Nanobody substitutions against a TetR family regulator

The target is a TetR family transcriptional regulator from Actinomycetes: MSERIIPDPEPDPYEDVSAALRDEFSEVHPATTVTRCIEAAHYGALEVTGHAHPGLVERIARKHLEVLALVASERG

The starting binder is a nanobody: EVQLVESGGGVVQPGGSLRLSCAASGFAFRTSAMYWYRQAAGIERELIASISSFGTKDYVKSVKGRFTISRDNSENTMYLQMNSLRAEDTGLYYCAKDGLGPLPLDLGNPSNMDYWGQGTLVTVSS

Backbone model:
């Protein structure tokens, strides 16, 4: 079994968080927005606390997605 | 300092394939989300695909199943494999990087992108 190696991205450590938030916001946000908020929450948590884990990242990302939904609904 | 350089565009027949590349420099590619947009004549740029720093891929409905976004962090390069091309895929294809940091406002809005490449032209015609 020898083939040219084409690297794929590493597994997503937030797969379950992403699925949960995409479902929660499915009528409000595109999937790419959910993905980006999780990514931003991950790096923001690392910067502020030195730690990032799914529970914390989910809470931060959810809050951000809620803010974005409010801003979008008030868009003039 | 930040540079994004697209390549791989060309003229193909309907049903054909192309692979676009986006060579990136001047920023931490490995930790950045990356995006492909396209622009047909007379239309605003539209987001078509995204890939997170974790490799999570998202697509708009019109390209899902036909296009595959990928990245190679060791080469600081993002790719878009385009299969089953149609005339409506004709346009200028851009790679982009957002500058929103941890609090993005709206990724469907191209004005939220911080940096763009100059684009590579894809023409699908018989």
């Amino acid at each position: 079994m020898s083939e040219r190696i084409i690297p794929d991205p590493e597994p997503d450590p937030y797969e379950d968080v992403s699925a949960a938030l995409r479902d929660e916001f499915s009528e409000v946000h595109p999937a790419t927005t959910v993905t980006r908020c999780i990514e931003a929450a991950h790096y923001g948590a690392l910067e502020v606390t030195g730690h990032a884990h799914p529970g914390l990242v989910e809470r931060i990302a959810r809050k951000h997605l809620e803010v974005l939904a409010l801003v979008a609904s008030e868009r003039g | 300092e930040v540079q994004l350089v697209e390549s791989g565009g060309g003229v193909v027949q309907p049903g054909g394939s192309l692979r676009l590349s986006c060579a990136a420099s001047g920023f931490a590619f490995r930790t950045s989300a990356m995006y492909w947009y396209r622009q047909a004549a007379g239309i605003e740029r539209e987001l078509i695909a995204s890939i997170s720093s974790f490799g999570t891929k998202d697509y708009v409905k019109s390209v899902k199943g036909r296009f595959t976004i990928s990245r190679d962090n060791s080469e600081n390069t993002m790719y878009l494999q385009m299969n089953s091309l149609r005339a409506e895929d004709t346009g200028l294809y851009y790679c982009a990087k957002d500058g929103l940091g941890p609090l993005p406002l709206d990724l469907g809005n191209p004005s939220n992108m911080d940096y763009w490449g100059q684009g590579t032209l894809v023409t699908v015609s018989s």

The target site is mostly helical. It runs from Ala31 to Glu47, includes the oppositely charged Arg36 and Glu39, and is joined by Arg22, His64, Leu68 and the loop from Asp12 to Tyr14. All structures and binding outcomes here are computed rather than measured. Numbering is sequential along each chain and follows no antibody scheme. Substitutions are always in the binder, and each candidate is compared with the current lead, initially the starting design.

1. What does p.Tyr35His in CDR1 do? The candidate ranks worse and is set aside. Histidine is smaller and more polar than tyrosine, but neither design can be placed reliably on the target, so contacts offer no explanation.

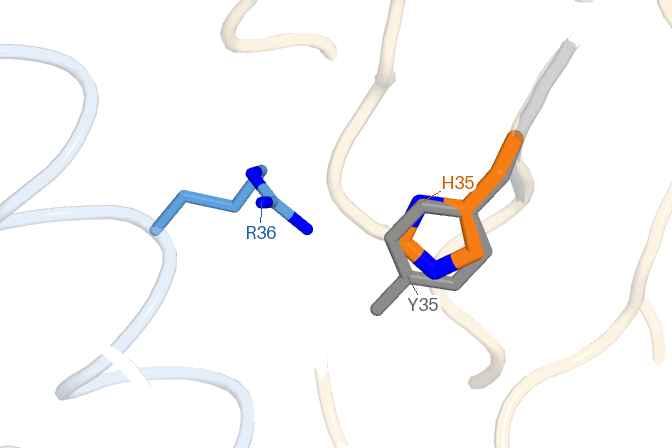
p.Tyr35His near target Arg36, with the old binder laid onto the new pose; the old side chain is gray, the new one orange and target residues blue. Only one of the repeated predictions is pictured each time, with dashes for its possible hydrogen bonds; only those that persist from model to model count as bonds in the text.

2. How do p.Asp98Thr and p.Leu103Trp fare together in CDR3? They are predicted to weaken binding and are dropped. One removes a negative charge and the other adds a bulky ring. With the pose still uncertain, neither can be singled out.

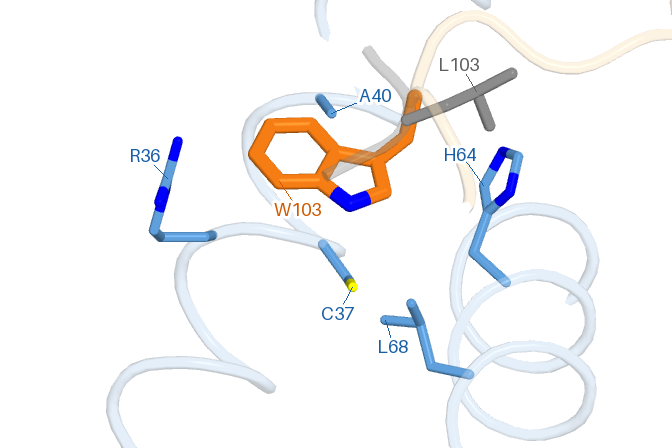
p.Leu103Trp with target Arg36, Cys37, Ala40, His64 and Leu68.

3. What about p.Leu105Ile with p.Leu107Pro, further along CDR3? This candidate ranks far better and becomes the current lead. A well-defined pose emerges, with Ile105 against target Arg36 and Pro107 against target Thr33 and Arg36. Proline and the β-branched isoleucine both restrict the backbone and may steady the loop, though this comparison cannot divide the credit.

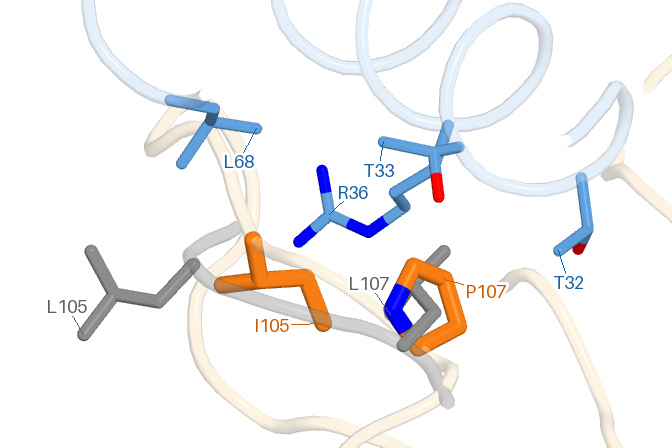
p.Leu105Ile and p.Leu107Pro with target Thr32, Thr33, Arg36 and Leu68.

4. What follows from p.Ser52Ala in CDR2? It ranks worse, so serine stays. Either residue only grazes target Thr35 and Glu39, but binder Phe54 loses its packing against target His42. The serine hydroxyl may help shape the loop that presents Phe54.

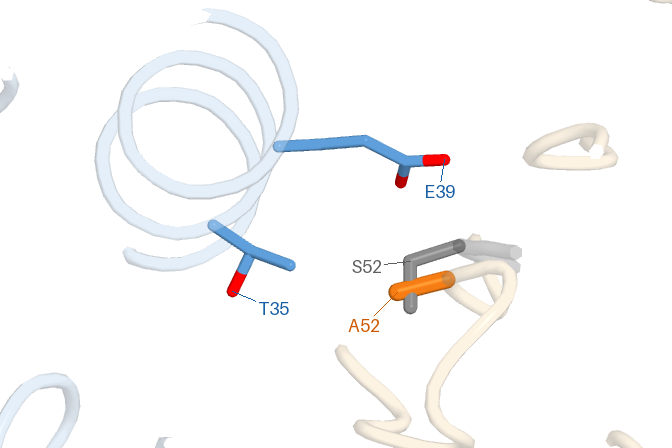
p.Ser52Ala with target Thr35 and Glu39.

5. What happens when p.Ile105Leu restores the original CDR3 leucine? Predicted binding weakens, and isoleucine is retained. Where isoleucine rests against target Arg36, leucine only brushes that residue and Leu68. Binder Leu103 also loses its backbone hydrogen bond to Arg36. New packing by binder Ser53, Leu103 and Pro104, against target Tyr43, His64 and Cys37 respectively, apparently fails to compensate. Ile105 thus contributes in its own right, while Pro107 suffices for a defined pose.

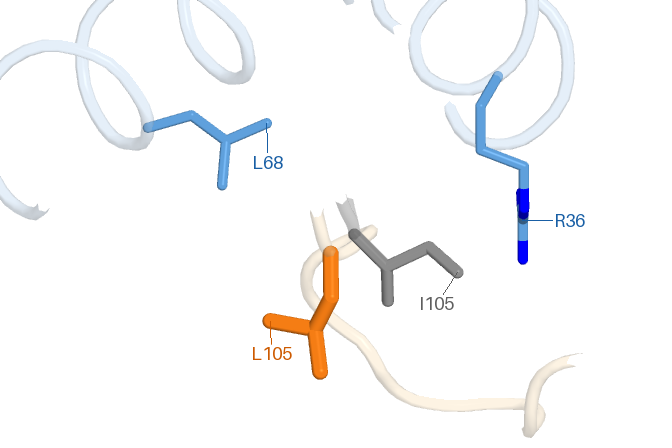
p.Ile105Leu with target Arg36 and Leu68.

6. How does p.Thr56Leu in CDR2 compare? It ranks worse and is not kept. Both side chains lie against target Thr35, but leucine cannot make threonine's hydrogen bond to target Asp12. Binder Ser50 also trades its hydrogen bond to target Thr32 for simple packing. This patch seems to favor polar partners.

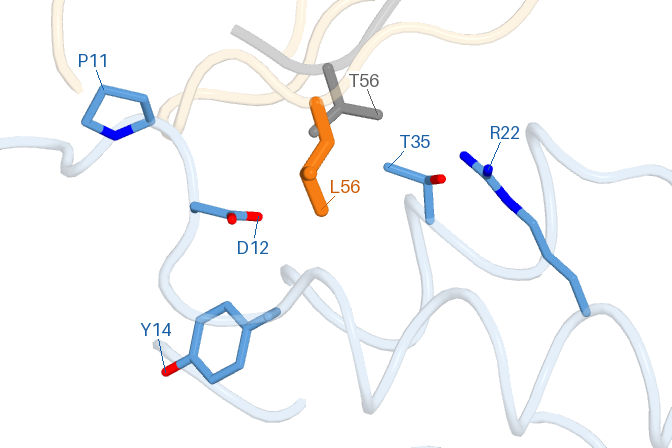
p.Thr56Leu with target Pro11, Asp12, Tyr14, Arg22 and Thr35.

7. What is the effect of p.Pro102Val in CDR3? It is predicted to strengthen binding and is carried forward. Proline only skims target Ala40, Tyr43, Gly44, Glu47 and His64, whereas valine settles against Tyr43 and Gly44. Its methyl groups probably use the space that glycine leaves beside the aromatic ring.

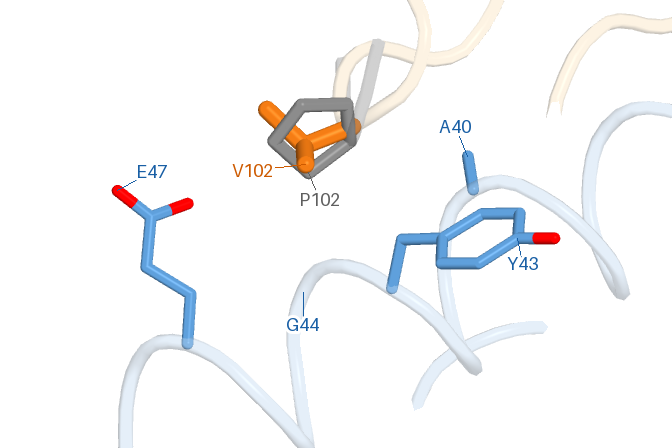
p.Pro102Val with target Ala40, Tyr43, Gly44 and Glu47.

8. What comes of pairing p.Asp58Tyr in CDR2 with p.Pro107Thr in CDR3? The candidate ranks far worse and is discarded. In the current lead, Asp58 forms a salt bridge with target Arg22, hydrogen-bonds to Thr35 and lies against Ala31 and Thr32, while Pro107 meets target Thr32, Thr33 and Arg36. The candidate has no reliable pose, which could reflect the lost charge, a looser loop or both.

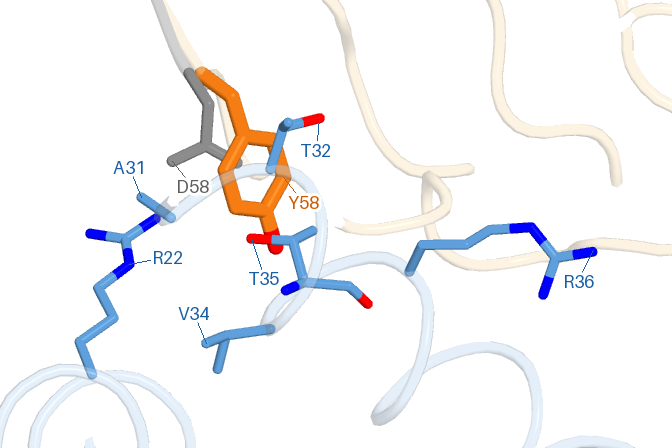
p.Asp58Tyr laid onto the earlier design's pose, with target Arg22, Ala31, Thr32 and Thr35.

9. Where do p.Ser53His in CDR2 and p.Val102Leu in CDR3 leave the design? They are predicted to be very damaging, and neither is kept. His53 preserves serine's hydrogen bonding to target Glu39 and adds packing against Glu39 and His42, but loses the hydrogen bond to target Tyr43. Leu102 still meets target Tyr43 but no longer Gly44. Binder Thr31 switches from packing to a backbone hydrogen bond with Tyr43, and binder Phe54 loses its packing against Glu39. The larger residues may crowd this helix, though their effects cannot be separated.

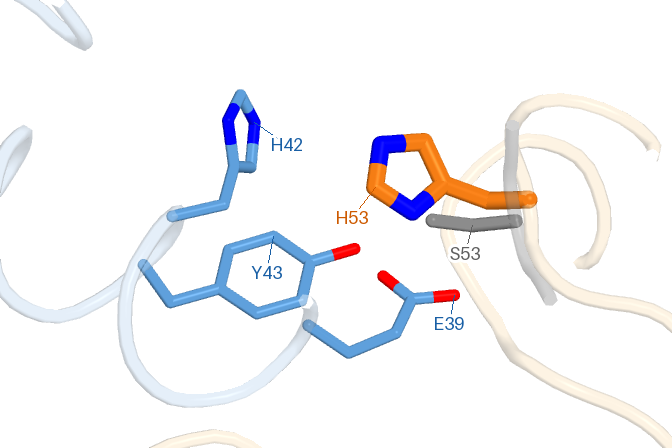
p.Ser53His with target Glu39, His42 and Tyr43.

10. How does CDR3 respond to p.Pro104Leu? The candidate ranks far worse, so proline remains. Pro104 sits against target His64 and Leu68, whereas the leucine variant cannot be placed with confidence. The ring may supply both a compact surface and a backbone bend.

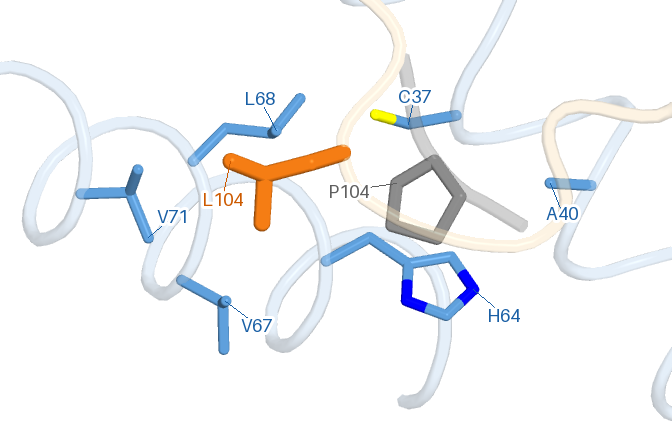
p.Pro104Leu laid onto the earlier design's pose, with target Cys37, Ala40, His64, Val67, Leu68 and Val71.

11. What does p.Ala33Met do in CDR1? It is predicted to be advantageous and joins the current lead. Alanine hardly reaches target Glu39, while methionine lies along target Thr35 and Arg36 and makes a backbone hydrogen bond to Glu39. Binder Phe54 loses its packing against Glu39, and binder Leu100 its backbone hydrogen bond to Arg36. The reach of the flexible, nonpolar side chain seems to outweigh those losses.

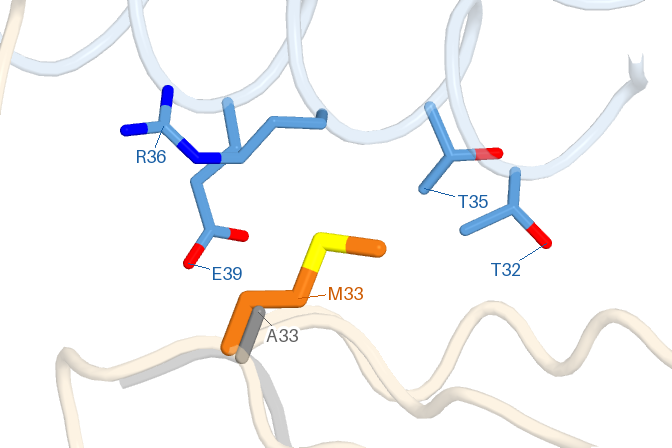
p.Ala33Met with target Thr32, Thr35, Arg36 and Glu39.

12. And p.Met33Gln at the same position? It ranks worse, leaving methionine in place. Glutamine keeps the packing against target Arg36 and the backbone bond to Glu39, but gives up target Thr35. Although similar in length, its polar amide probably suits that surface less well.

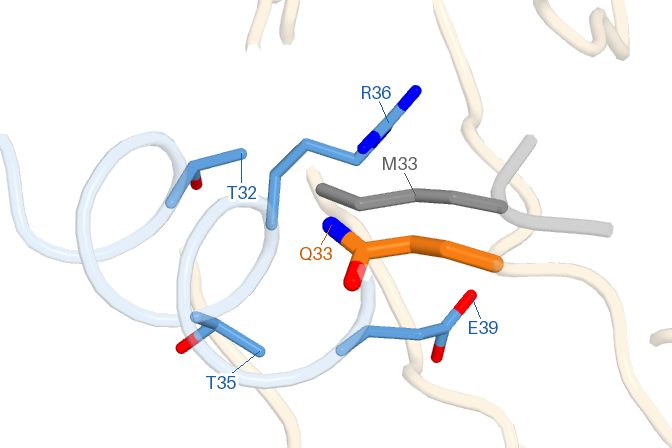
p.Met33Gln with target Thr32, Thr35, Arg36 and Glu39.

13. How does the neighboring p.Ser32His fare? It is predicted to be tolerated, ranking about the same, and is not adopted. Both residues make only glancing contact with target Glu39, which suggests a peripheral position. Binder Ser53 loses its packing against target Tyr43 at no evident cost.

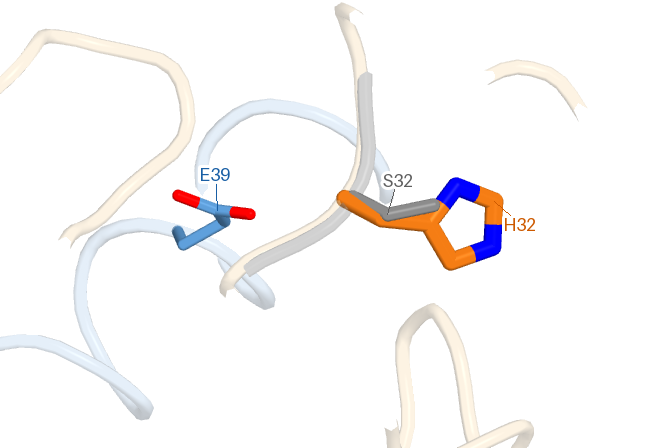
p.Ser32His with target Glu39.

14. What results from p.Thr31Ser in CDR1 with p.Asp98Glu in CDR3? The pair is predicted to weaken binding and is dropped. Ser31 retains the packing against target Tyr43, and Glu98 the salt bridge to target Arg36. However, binder Ser53 stops packing against Tyr43, and binder Gly101 loses its backbone hydrogen bond to Arg36. Either conservative substitution may shift its neighbors.

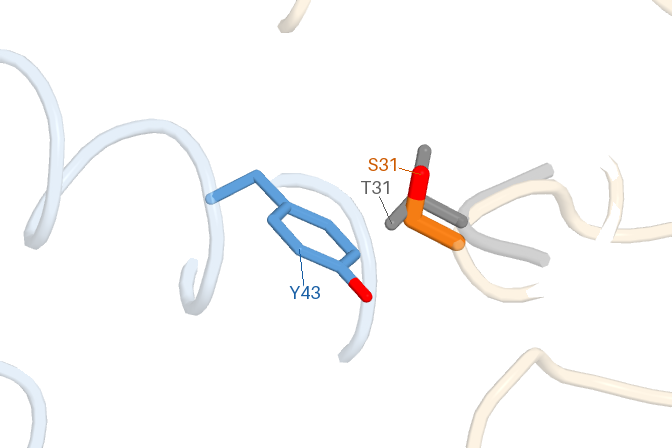
p.Thr31Ser with target Tyr43.

15. What does p.Met33Asp bring to CDR1? It ranks far worse, and methionine stays. No dependable pose remains to compare with methionine's contacts at target Thr35, Arg36 and Glu39. Aspartate probably lacks the nonpolar reach, and Glu39 may repel it despite the nearby arginine.

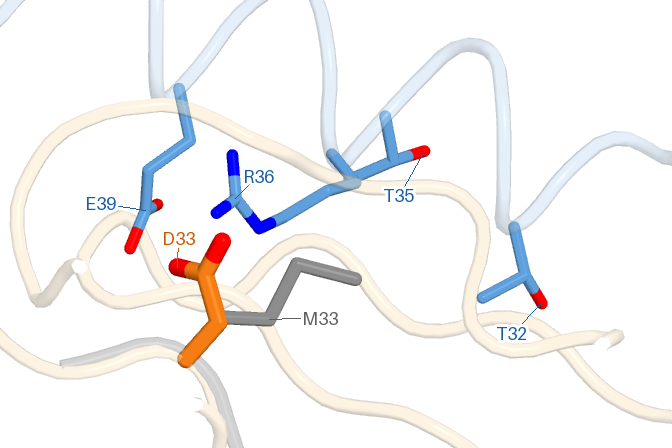
p.Met33Asp laid onto the earlier design's pose, with target Thr32, Thr35, Arg36 and Glu39.

16. How does p.Ile105Tyr in CDR3 compare? It ranks worse and is not kept. Tyrosine preserves isoleucine's packing against target Arg36 and even adds a hydrogen bond to it, so the contacts do not explain the result. Since leucine also ranks worse, a compact β-branched shape may be what matters.

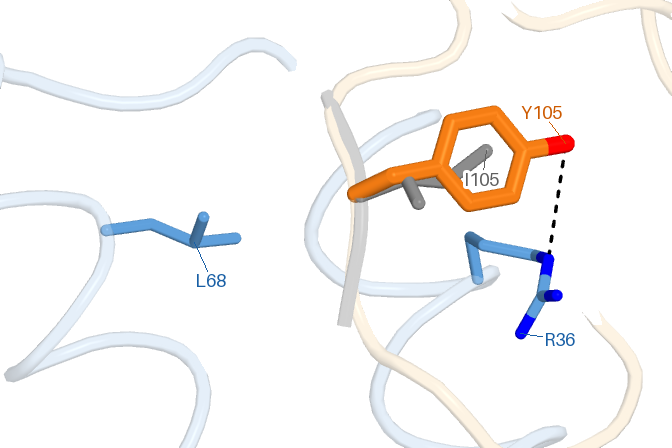
p.Ile105Tyr with target Arg36 and Leu68.

The best design overall is candidate 11, which carries p.Ala33Met, p.Pro102Val, p.Leu105Ile and p.Leu107Pro. It ranks far better than the start and has a confidently predicted interface: EVQLVESGGGVVQPGGSLRLSCAASGFAFRTSMMYWYRQAAGIERELIASISSFGTKDYVKSVKGRFTISRDNSENTMYLQMNSLRAEDTGLYYCAKDGLGVLPIDPGNPSNMDYWGQGTLVTVSS

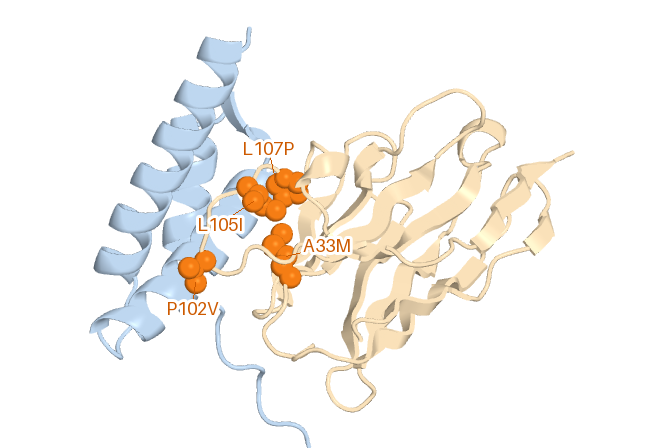
The final complex, with the target pale blue, the binder pale orange and side chains that differ from the start as orange spheres.

The predictions favor a binder that surrounds target Arg36, using a salt bridge from Asp98, backbone hydrogen bonds from Gly101 and Leu103, and nonpolar packing from Met33, Ile105 and Pro107. Binder position 33 does best with a long, nonpolar side chain. CDR3 favors compact ones, including Val102 against target Tyr43 and Gly44, and Pro104 against target His64 and Leu68.

In CDR2, the favored design pairs small polar residues with the target: Ser50 with Thr32, Ser53 with Glu39 and Tyr43, Thr56 with Asp12, and Asp58 with Arg22. Binder Phe54 adds aromatic packing against target Pro13, Tyr14 and His42. The predictions argue against an amide or acid at binder position 33, losing the hydroxyl at 52 or 56, leucine at 104, and leucine or tyrosine at 105.